# Heavy and light chain substitutions against a tetratricopeptide repeat protein

The target is a bacterial tetratricopeptide repeat protein, possibly one domain of a longer chain: MNLETFKASIAADTPPAATSCALQALWYDAKGQWDKAHELAQQEPDPIGAWVHAYLHRVEGDENNAGYWYKRADKPHSKAELSAEWDEISSALLAGD

The starting antibody Fv, heavy chain then light chain, each numbered sequentially from its first residue: VH: EVQLLESGGRLVQPGGSLTLSCAASGFSISRYLMSWLRQAPGKGLEWVSGILRLFGIPYYAASVKGRFTISRDNSKNTLYLQMNSLTADDTAVYYCAKGAPGSENTNFLSYWGQGTLVTVSS VL: DIQMTQSPSTLSASVGDRVNITCRASQSIENELAWYQQKPGKAPKFLMYKASNLVTGVPSRFSGSGSGTEFTLTISSLQPDDFATYYCQHGYTPVLTFGQGTKVEIK

Co-folded model of the target and the binder:
């Protein structure tokens, strides 16, 4: 599935079938269900789990905790708009499918 | 300090149209789910519409779907509600509300404005 | 849509009374329930989230319980400031609904 289809799926009641915990975490973040997104990110192995985790802490405004998770993910601490980082991570994960 | 200020409420004839505005300060509306709610005189709270933080995806109560349009302008930090085909049942105080942080659930309404009165009367 | 039903609609109580307000969802919402307090002429105030967590600054005499379809707001010793209307609201889906409200009146 491509990024446009994944974004369109946010209108549905459940995430697309056969998506990883990391993709589902991003899907639930877009739905506004941060706790579920965070739980799913914790289930995803590092470094991918840490990258999504870092993004989610940026979403809640906890920049210090976000920095810890970016370091674990071996990613720079993003300063991009949150929607742009959501696109970046989703595109990377969808490309690996 | 978080502040939400609704404006644009006034007396409108049935079938008329009206746009409400909500000016936000102390936070960026791009980081939270934003909602409109209403309360008819002597009645309970009714959620009207919300707009998701990401991609501006709107949701509507069945009672307003197809007649109302929620939108936002992130550069002005302002939320809007375009209301069309108004009826007496739309008479209410309209509130703008900010979603709670994600860890509390963004669908909960952590801050509310003071409201703006819309009266639909012939 | 998920329907929220509160009971009672009106409750008369005295200062010092223990007050229970119930909220029932038409389907399981897990713990995704909020409570609000509203006084006449004022906007609602965010009181509790996720069924049992107090919002910062809310007095400890307020407590919440429940999960699934049944929830209770308890005020352990009613104070003069607590005479208000209370609403439950689910946050389980992006289409939100409120209970019809419970007015707590002085006896």
């Amino acid at each position: 599935m491509n990024l446009e289809t994944f974004k369109a799926s946010i209108a549905a009641d459940t995430p697309p079938a056969a998506t990883s915990c990391a993709l589902q975490a991003l899907w639930y973040d877009a739905k506004g269900q941060w706790d579920k997104a965070h739980e799913l990110a914790q289930q995803e192995p590092d470094p991918i789990g840490a990258w999504v985790h870092a993004y989610l802490h940026r979403v809640e405004g906890d920049e210090n905790n976000a920095g810890y998770w970016y370091k674990r993910a071996d990613k720079p601490h993003s300063k991009a708009e949150l929607s742009a980082e959501w696109d970046e991570i989703s595109s990377a994960l969808l490309a690996g499918d | 300090e978080v502040q939400l200020l609704e404006s644009g409420g006034r007396l409108v004839q049935p079938g008329g149209s009206l746009t409400l505005s909500c000016a936000a300060s102390g936070f960026s509306i791009s980081r939270y789910l934003m909602s409109w709610l209403r309360q008819a005189p002597g009645k309970g709270l009714e959620w009207v519409s919300g707009i998701l933080r990401l991609f501006g995806i709107p949701y509507y109560a069945a009672s307003v779907k197809g007649r109302f349009t929620i939108s936002r302008d992130n550069s002005k930090n302002t939320l809007y509600l375009q209301m069309n085909s108004l009826t007496a049942d739309d008479t209410a105080v309209y509130y703008c509300a900010k979603g709670a942080p994600g860890s509390e659930n963004t669908n909960f309404l952590s801050y509310w404005g003071q409201g703006t009165l819309v009266t639909v009367s012939s | 849509d998920i329907q929220m039903t509160q009971s009672p609609s009106t409750l008369s109580a005295s200062v010092g009374d223990r007050v229970n307000i119930t909220c029932r969802a038409s389907q399981s919402i897990e713990n995704e329930l909020a409570w609000y307090q509203q006084k006449p002429g004022k906007a609602p105030k965010f009181l509790m989230y996720k069924a049992s967590n107090l919002v910062t600054g809310v007095p400890s005499r307020f407590s919440g319980s429940g999960s699934g379809t049944e929830f209770t707001l308890t005020i352990s010793s009613l104070q003069p400031d607590d005479f208000a209307t209370y609403y439950c609201q689910h946050g389980y889906t992006p289409v939100l609904t409120f209970g019809q409200g419970t007015k707590v009146e002085i006896k």

The structures and the effect of every substitution described here were computed, inferred from how a structure prediction model judged each interface, and none was measured.

## 1. Heavy R53K, L54G, I57M and S103T

The first variant carried four heavy-chain substitutions: R53K, L54G and I57M in CDR-H2, and S103T in CDR-H3. It was a far poorer predicted binder than the starting design, which remained the running best. In that design, heavy R53 formed a salt bridge with target D29 and a hydrogen bond to target Y55, heavy L54 lay against target A30, S83 and W86, heavy I57 touched target I10, and heavy S103 rested on target W34. None of the four new side chains was placed with confidence. Glycine has no side chain to replace leucine's greasy contact, which may have contributed, but the four effects cannot be separated.

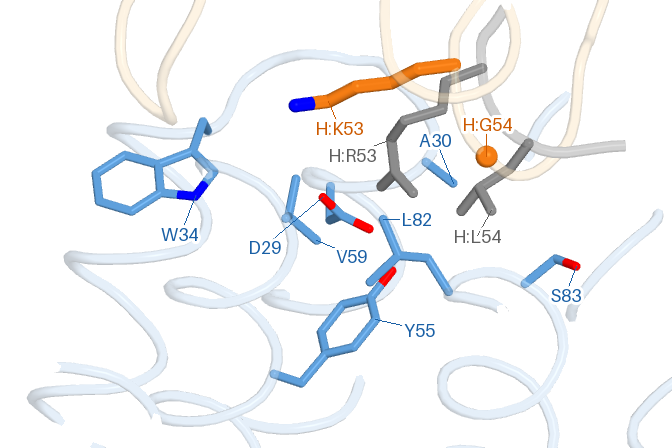
Heavy L54G and R53K laid onto the earlier design's pose, with target D29, A30, W34, Y55, V59, L82 and S83; the old side chains are gray, the new ones orange and the target residues blue. Only one of the repeated predictions is pictured each time, with dashes for its possible hydrogen bonds; the text follows the consensus of the predictions, so the two can differ.

## 2. Heavy L52W, R53K and Y59V, with light K50R

The next variant combined heavy L52W, R53K and Y59V, all in CDR-H2, with light K50R in CDR-L2. The predicted effect was strongly negative, and the running best did not change. Before the substitutions, heavy L52 sat against target K31, heavy Y59 hydrogen-bonded to that same lysine, and light K50 paired with target D35 in a salt bridge. The model lost confidence in all four positions. Valine cannot form the side-chain hydrogen bond that tyrosine made, a plausible part of the loss, though the combination hides each share.

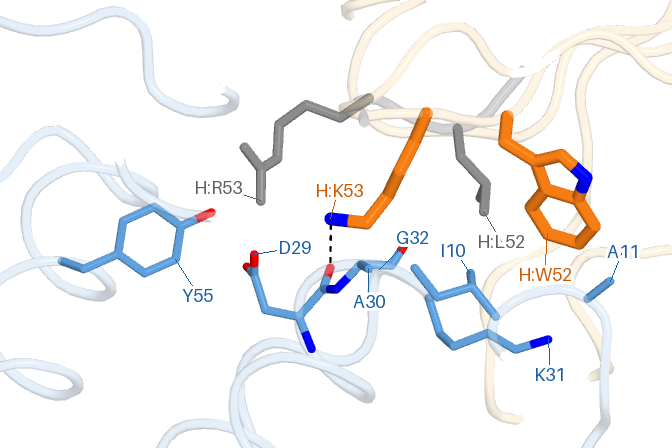
Heavy R53K and L52W, with target I10, A11, D29, A30, K31, G32 and Y55.

## 3. Heavy G102A

This variant had a single substitution, G102A in CDR-H3. The calculation saw practically no difference from the running best, so alanine was not carried forward. Heavy G102 had only grazed target W34 and D35, whereas A102 settled against W34. Elsewhere, heavy Y59 gained a hydrogen bond to the backbone of target I10, while heavy R31 lost its bond to the backbone of target R58, heavy R53 lost its bond to Y55, and heavy S103 moved off W34. The added methyl group's contact was probably offset by those losses.

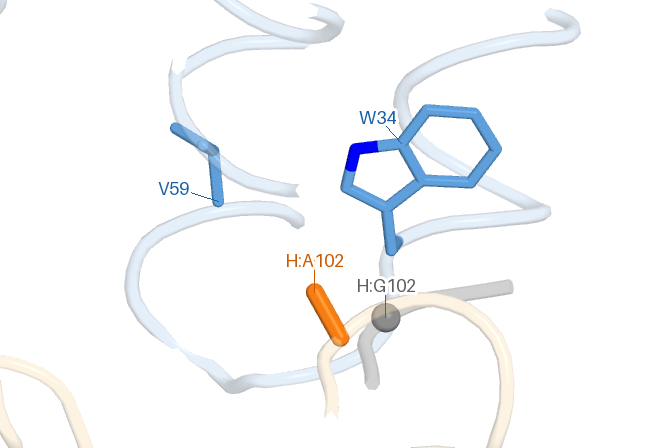
Heavy G102A, with target W34 and V59.

## 4. Heavy L52W, R53F and I57N, with light E32Y

Here heavy L52W, R53F and I57N in CDR-H2 were joined by light E32Y in CDR-L1. The variant was heavily disfavored by the calculation, and the running best was kept. Heavy L52, R53 and I57 had been in contact with target K31, D29 and I10 respectively, while light E32 had no lasting contact. The predicted placement of all four new residues was unreliable. Phenylalanine cannot form arginine's salt bridge with D29, which may have hurt, but this variant says nothing certain about any one substitution.

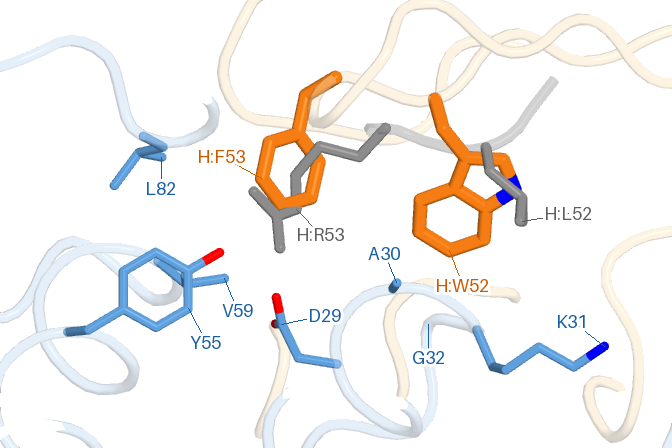
Heavy R53F and L52W, with target D29, A30, K31, G32, Y55, V59 and L82.

## 5. Heavy N105Y

The only substitution was N105Y, in CDR-H3. By the model, this variant was less likely to bind than the running best, and asparagine was retained. Heavy N105 had merely skimmed target G32, so no strong contact was at stake. Its tyrosine replacement was not positioned dependably. A large aromatic ring in place of a small polar side chain may have been hard to accommodate here.

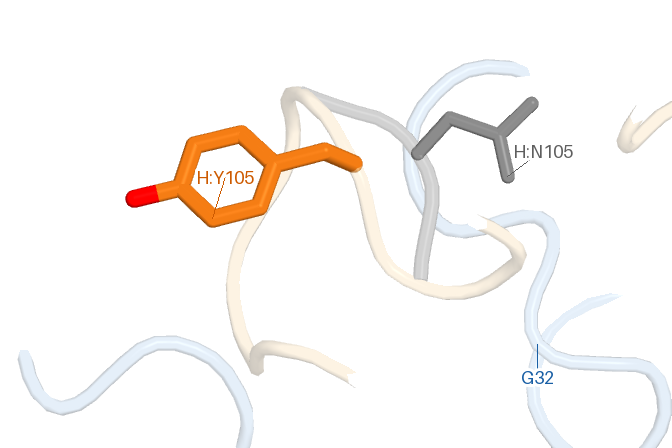
Heavy N105Y, with target G32.

## 6. Heavy L54D

This variant changed one CDR-H2 residue, L54D. It was predicted to impair binding severely, and the running best stood. Heavy L54 had rested on target A30, S83 and W86, a mostly nonpolar patch of the helical surface. With aspartate there, the model no longer gave a trustworthy position for the residue. The likely reason is that a negatively charged side chain is a poor substitute for a greasy one on such a patch.

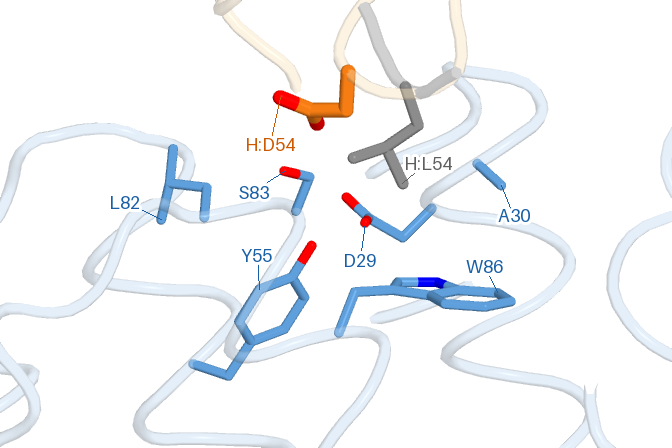
Heavy L54D laid onto the earlier design's pose, with target D29, A30, Y55, L82, S83 and W86.

## 7. Heavy N107R

A single CDR-H3 substitution, N107R, was made next. It was predicted to improve binding by a large margin, and the variant became the running best. Heavy N107 had only brushed target K31; R107 made light contact with both K31 and target Q33. In addition, the backbones of heavy G102 and S103 each gained a hydrogen bond to target E60. Arginine's longer side chain probably helped by reaching Q33, although such light contacts do not fully account for so large a gain.

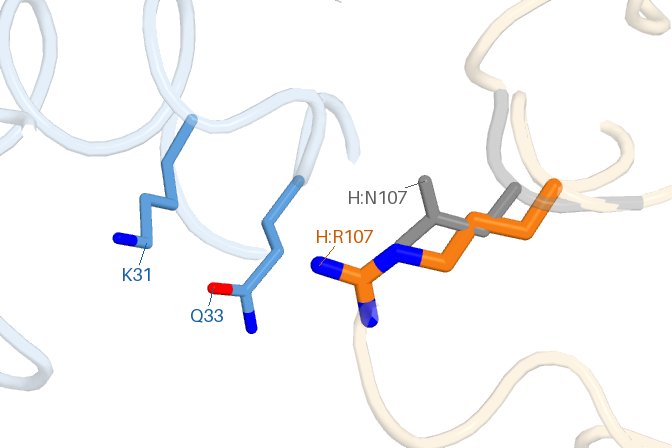
Heavy N107R, with target K31 and Q33.

## 8. Heavy L33N

With R107 in place, the next variant carried L33N, in CDR-H1. It was a far poorer predicted binder than the running best, and leucine stayed. Heavy L33 had no lasting contact with the target. N33 just met target G32, while heavy S103 lost its contact with target W34. That one lost contact seems too little to explain the size of the drop.

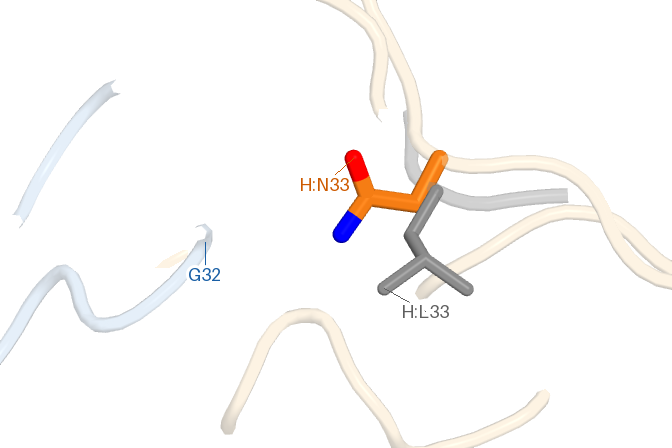
Heavy L33N, with target G32.

## 9. Heavy R53Y, L54N and F55L, with light E32F

This variant grouped heavy R53Y, L54N and F55L in CDR-H2 with light E32F in CDR-L1. The predicted effect was strongly negative, and none of the four was adopted. Heavy F55 had been lying against target K7, I10 and W86, beside the contacts of heavy R53 and L54, and light E32 had sat near the like charge of target D35. No new side chain received a reliable position. Losing the positive charge opposite D29 may have mattered, but so may the other changes.

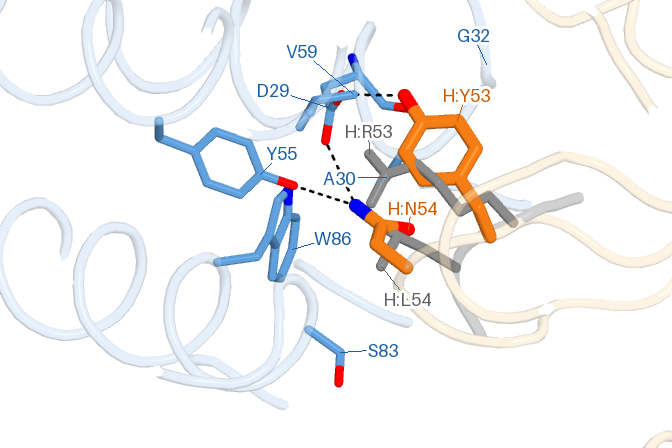
Heavy L54N and R53Y, with target D29, A30, G32, Y55, V59, S83 and W86.

## 10. Light P94N

The substitution here was P94N, in CDR-L3 of the light chain. The prediction was essentially level with the running best, which was left unaltered. Light P94 had made no lasting contact, while N94 hydrogen-bonded through its side chain to the backbone of target K31. Heavy R107 also came to rest on target Q33. Evidently a new hydrogen bond in the model need not bring a better prediction; the contacts do not show what offset it.

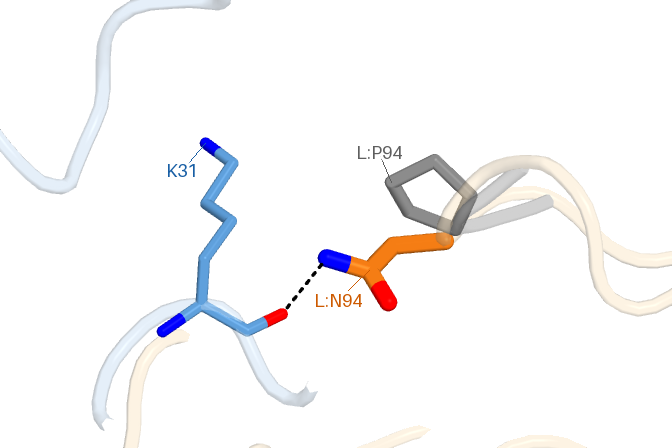
Light P94N, with target K31.

## 11. Heavy L33N, I57L, S103E and T106E

Four heavy-chain substitutions came together: L33N in CDR-H1, I57L in CDR-H2, and S103E and T106E in CDR-H3. The variant was favored by the calculation, and it became the running best with all four changes. L57 kept the contact with target I10, and N33 grazed target G32. E103 gave up the contacts of S103 with target W34 and E60 and lay near E60, a like charge. E106 rested on G32 and hydrogen-bonded to the backbone of W34, where T106 had bonded to the backbone of G32. Glutamate's longer reach at position 106 may have helped, but the gain belongs to the set.

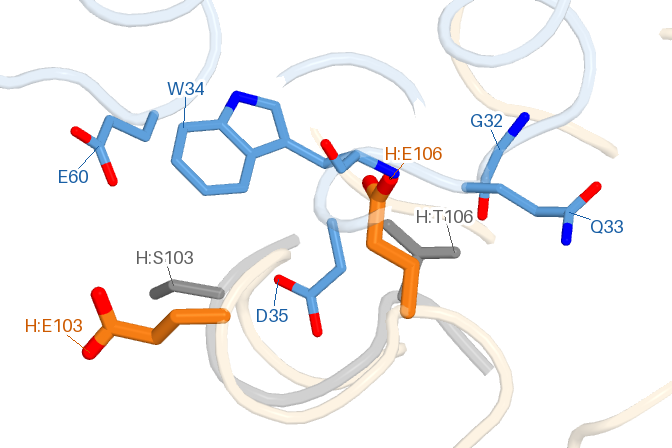
Heavy S103E and T106E, with target G32, Q33, W34, D35 and E60.

## 12. Heavy L52F

This variant returned to CDR-H2 with L52F alone. It was predicted to impair binding severely, so L52 was retained. The leucine had been in contact with target K31, and its phenylalanine replacement had no dependable position. The aromatic ring is bulkier than leucine's side chain and may not have fitted.

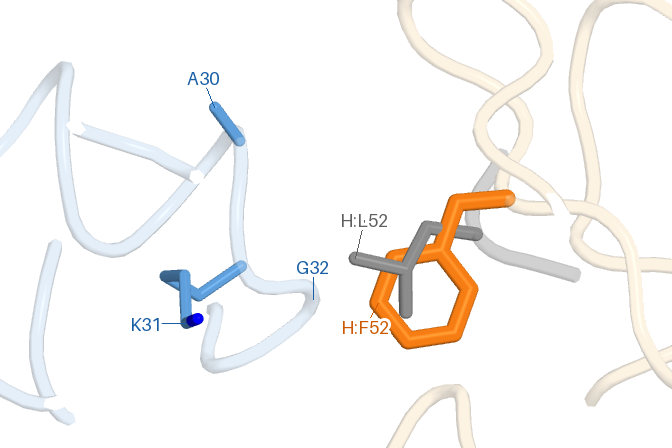
Heavy L52F, with target A30, K31 and G32.

## 13. Heavy L54A, Y59R, G102F and E106D

The substitutions were heavy L54A and Y59R in CDR-H2, and G102F and E106D in CDR-H3. Binding was modelled as far weaker, and the running best persisted unchanged. Heavy L54 had by then covered target A30, L82, S83 and W86, heavy Y59 had hydrogen-bonded to target K31, and E106 had contacted G32 and W34. The model was unsure of all four replacements. Arginine at 59 would bring a positive charge toward K31, one possible cause among several that cannot be untangled.

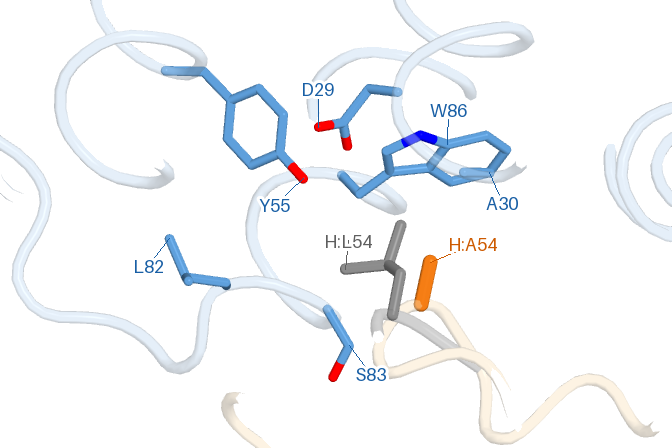
Heavy L54A, with target D29, A30, Y55, L82, S83 and W86.

## 14. Heavy E103H

One CDR-H3 residue was changed, E103H. The model rated the variant about equal to the running best, and glutamate stayed. E103 had been near target E60, both negatively charged, whereas H103 only touched target W34 and D35 in passing. Removing that like-charge pair brought no predicted gain, so the repulsion was probably mild.

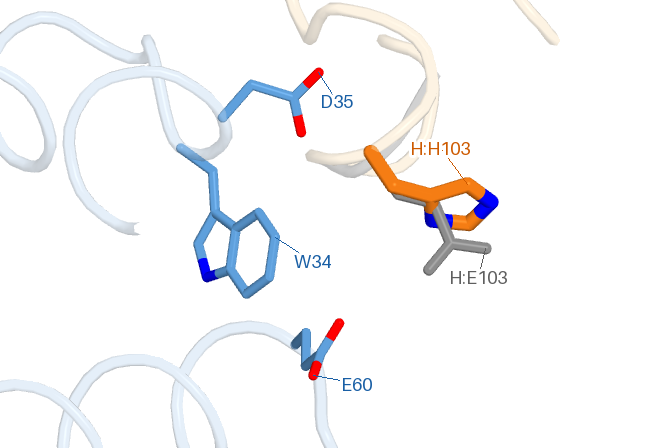
Heavy E103H, with target W34, D35 and E60.

## 15. Light E32Y

The light chain's CDR-L1 was altered by E32Y alone. This was a better predicted binder, and Y32 was carried forward in the new running best. Light E32 had held no lasting contact, while Y32 lightly met target Q33 and D35. Taking a negative charge away from the neighborhood of acidic D35 is a reasonable explanation, though the new contacts themselves were slight.

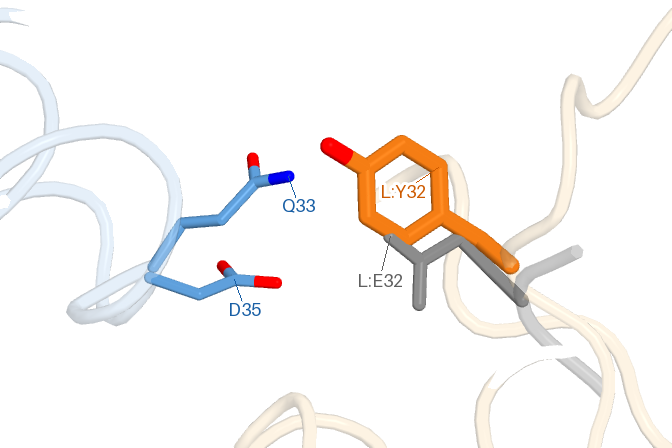
Light E32Y, with target Q33 and D35.

## 16. Heavy R31K

This variant contained R31K, in CDR-H1. It was less likely to bind, by the model, and R31 was kept. The arginine side chain had hydrogen-bonded to the backbone of target R58 and V59; K31 of the heavy chain held no lasting contact. Since both residues are positively charged, the loss probably reflects those hydrogen bonds rather than charge.

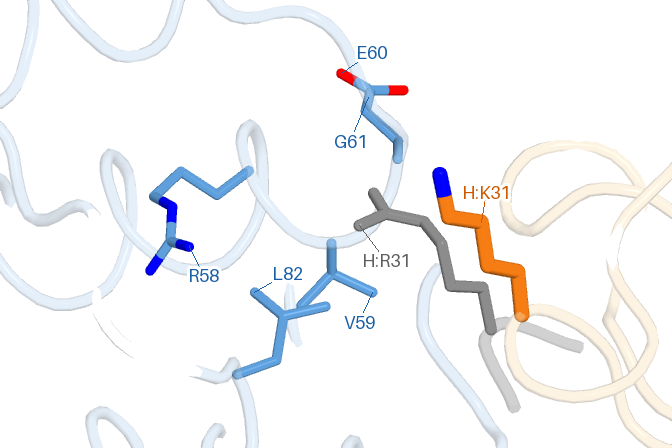
Heavy R31K, with target R58, V59, E60, G61 and L82.

## 17. Heavy N105F

Position 105 in CDR-H3 was revisited with N105F. The calculation disfavored the variant, and the running best kept its asparagine. Both N105 and F105 lay against target D35, so the listed contact does not distinguish them. A nonpolar ring may simply suit the surroundings of a charged aspartate less well than a polar side chain.

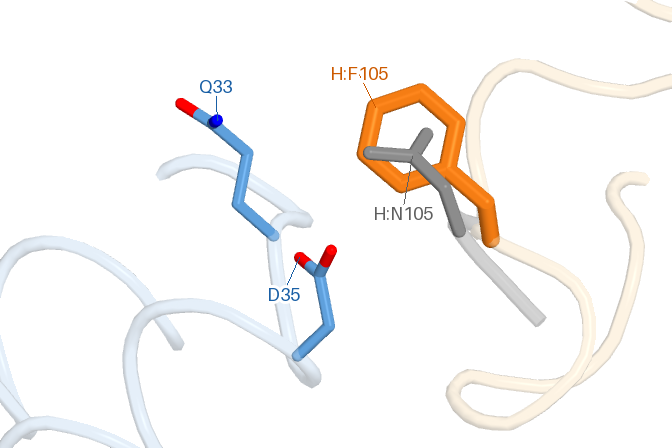
Heavy N105F, with target Q33 and D35.

## 18. Heavy L52F

The same CDR-H2 substitution, L52F, was made again, now with light Y32 present. The predicted effect was strongly negative once more, and L52 remained. This time F52 was placed with confidence and still lay against target K31, just as leucine had. The contact therefore survived, and it does not explain the penalty; the ring's extra bulk remains a possible cause.

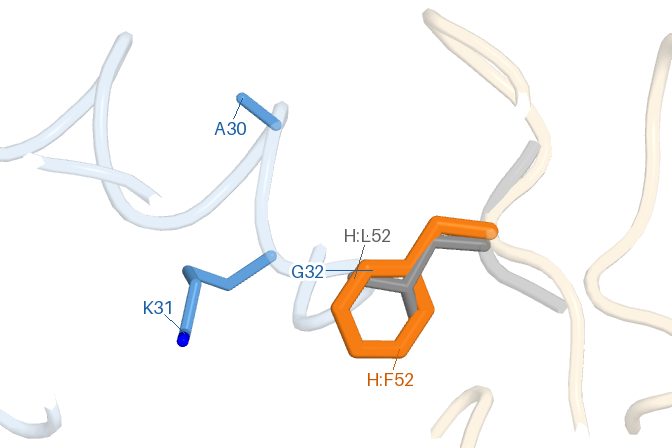
Heavy L52F, with target A30, K31 and G32.

## The final design

The overall best was the variant from trial 15, with heavy L33N, I57L, S103E, T106E and N107R and light E32Y. It was a far better predicted binder than the starting design, and its interface was modelled with confidence: VH: EVQLLESGGRLVQPGGSLTLSCAASGFSISRYNMSWLRQAPGKGLEWVSGILRLFGLPYYAASVKGRFTISRDNSKNTLYLQMNSLTADDTAVYYCAKGAPGEENERFLSYWGQGTLVTVSS VL: DIQMTQSPSTLSASVGDRVNITCRASQSIENYLAWYQQKPGKAPKFLMYKASNLVTGVPSRFSGSGSGTEFTLTISSLQPDDFATYYCQHGYTPVLTFGQGTKVEIK

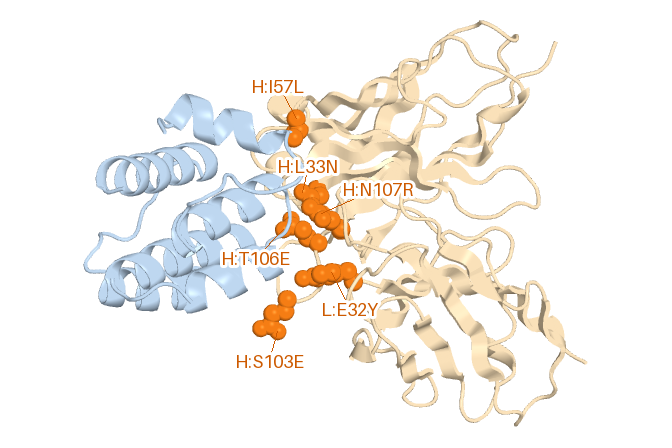
The whole final complex, with the target pale blue, the binder pale orange, and the side chains that differ from the start shown as orange spheres.

## What this target wants from a binder

The predictions favor a greasy heavy CDR-H2 on the target's helical surface. Position 54 calls for leucine, set against A30, L82, S83 and W86: aspartate alone was severely disfavored, and glycine, asparagine and alanine appeared only in combinations that failed. Leucine also looks best at 52, since phenylalanine failed twice by itself. F55 and a nonpolar residue at 57, near I10, belong to the same surface, though neither was tested alone.

Around that patch, charge and hydrogen bonding matter. Heavy R53 faces D29, and every variant that replaced it did far worse, always alongside other changes. Heavy R31 is better supported, because even lysine was a poorer choice. Heavy Y59 and light K50, partners of K31 and D35, are sensible to keep, on weaker evidence.

In heavy CDR-H3, arginine at 107 is the clearest single gain, and in the final model it hydrogen-bonded to Q33 and to the backbone of K31. Position 105 favors asparagine over large aromatic residues. Glutamate at 106 arrived in a successful group, so its own value is unproven, while 103 accepted glutamate or histidine about equally. Heavy N33 is a caution about context: it was strongly disfavored alone, yet was part of that same successful group. In the light chain, tyrosine is favored over glutamate at 32, near D35.

What the predictions advise against is a negative charge on the greasy patch, extra bulk at heavy 52 or 105, and the loss of heavy R31's hydrogen bonds. They also show that an added contact, as with heavy A102 or light N94, does not by itself promise stronger predicted binding.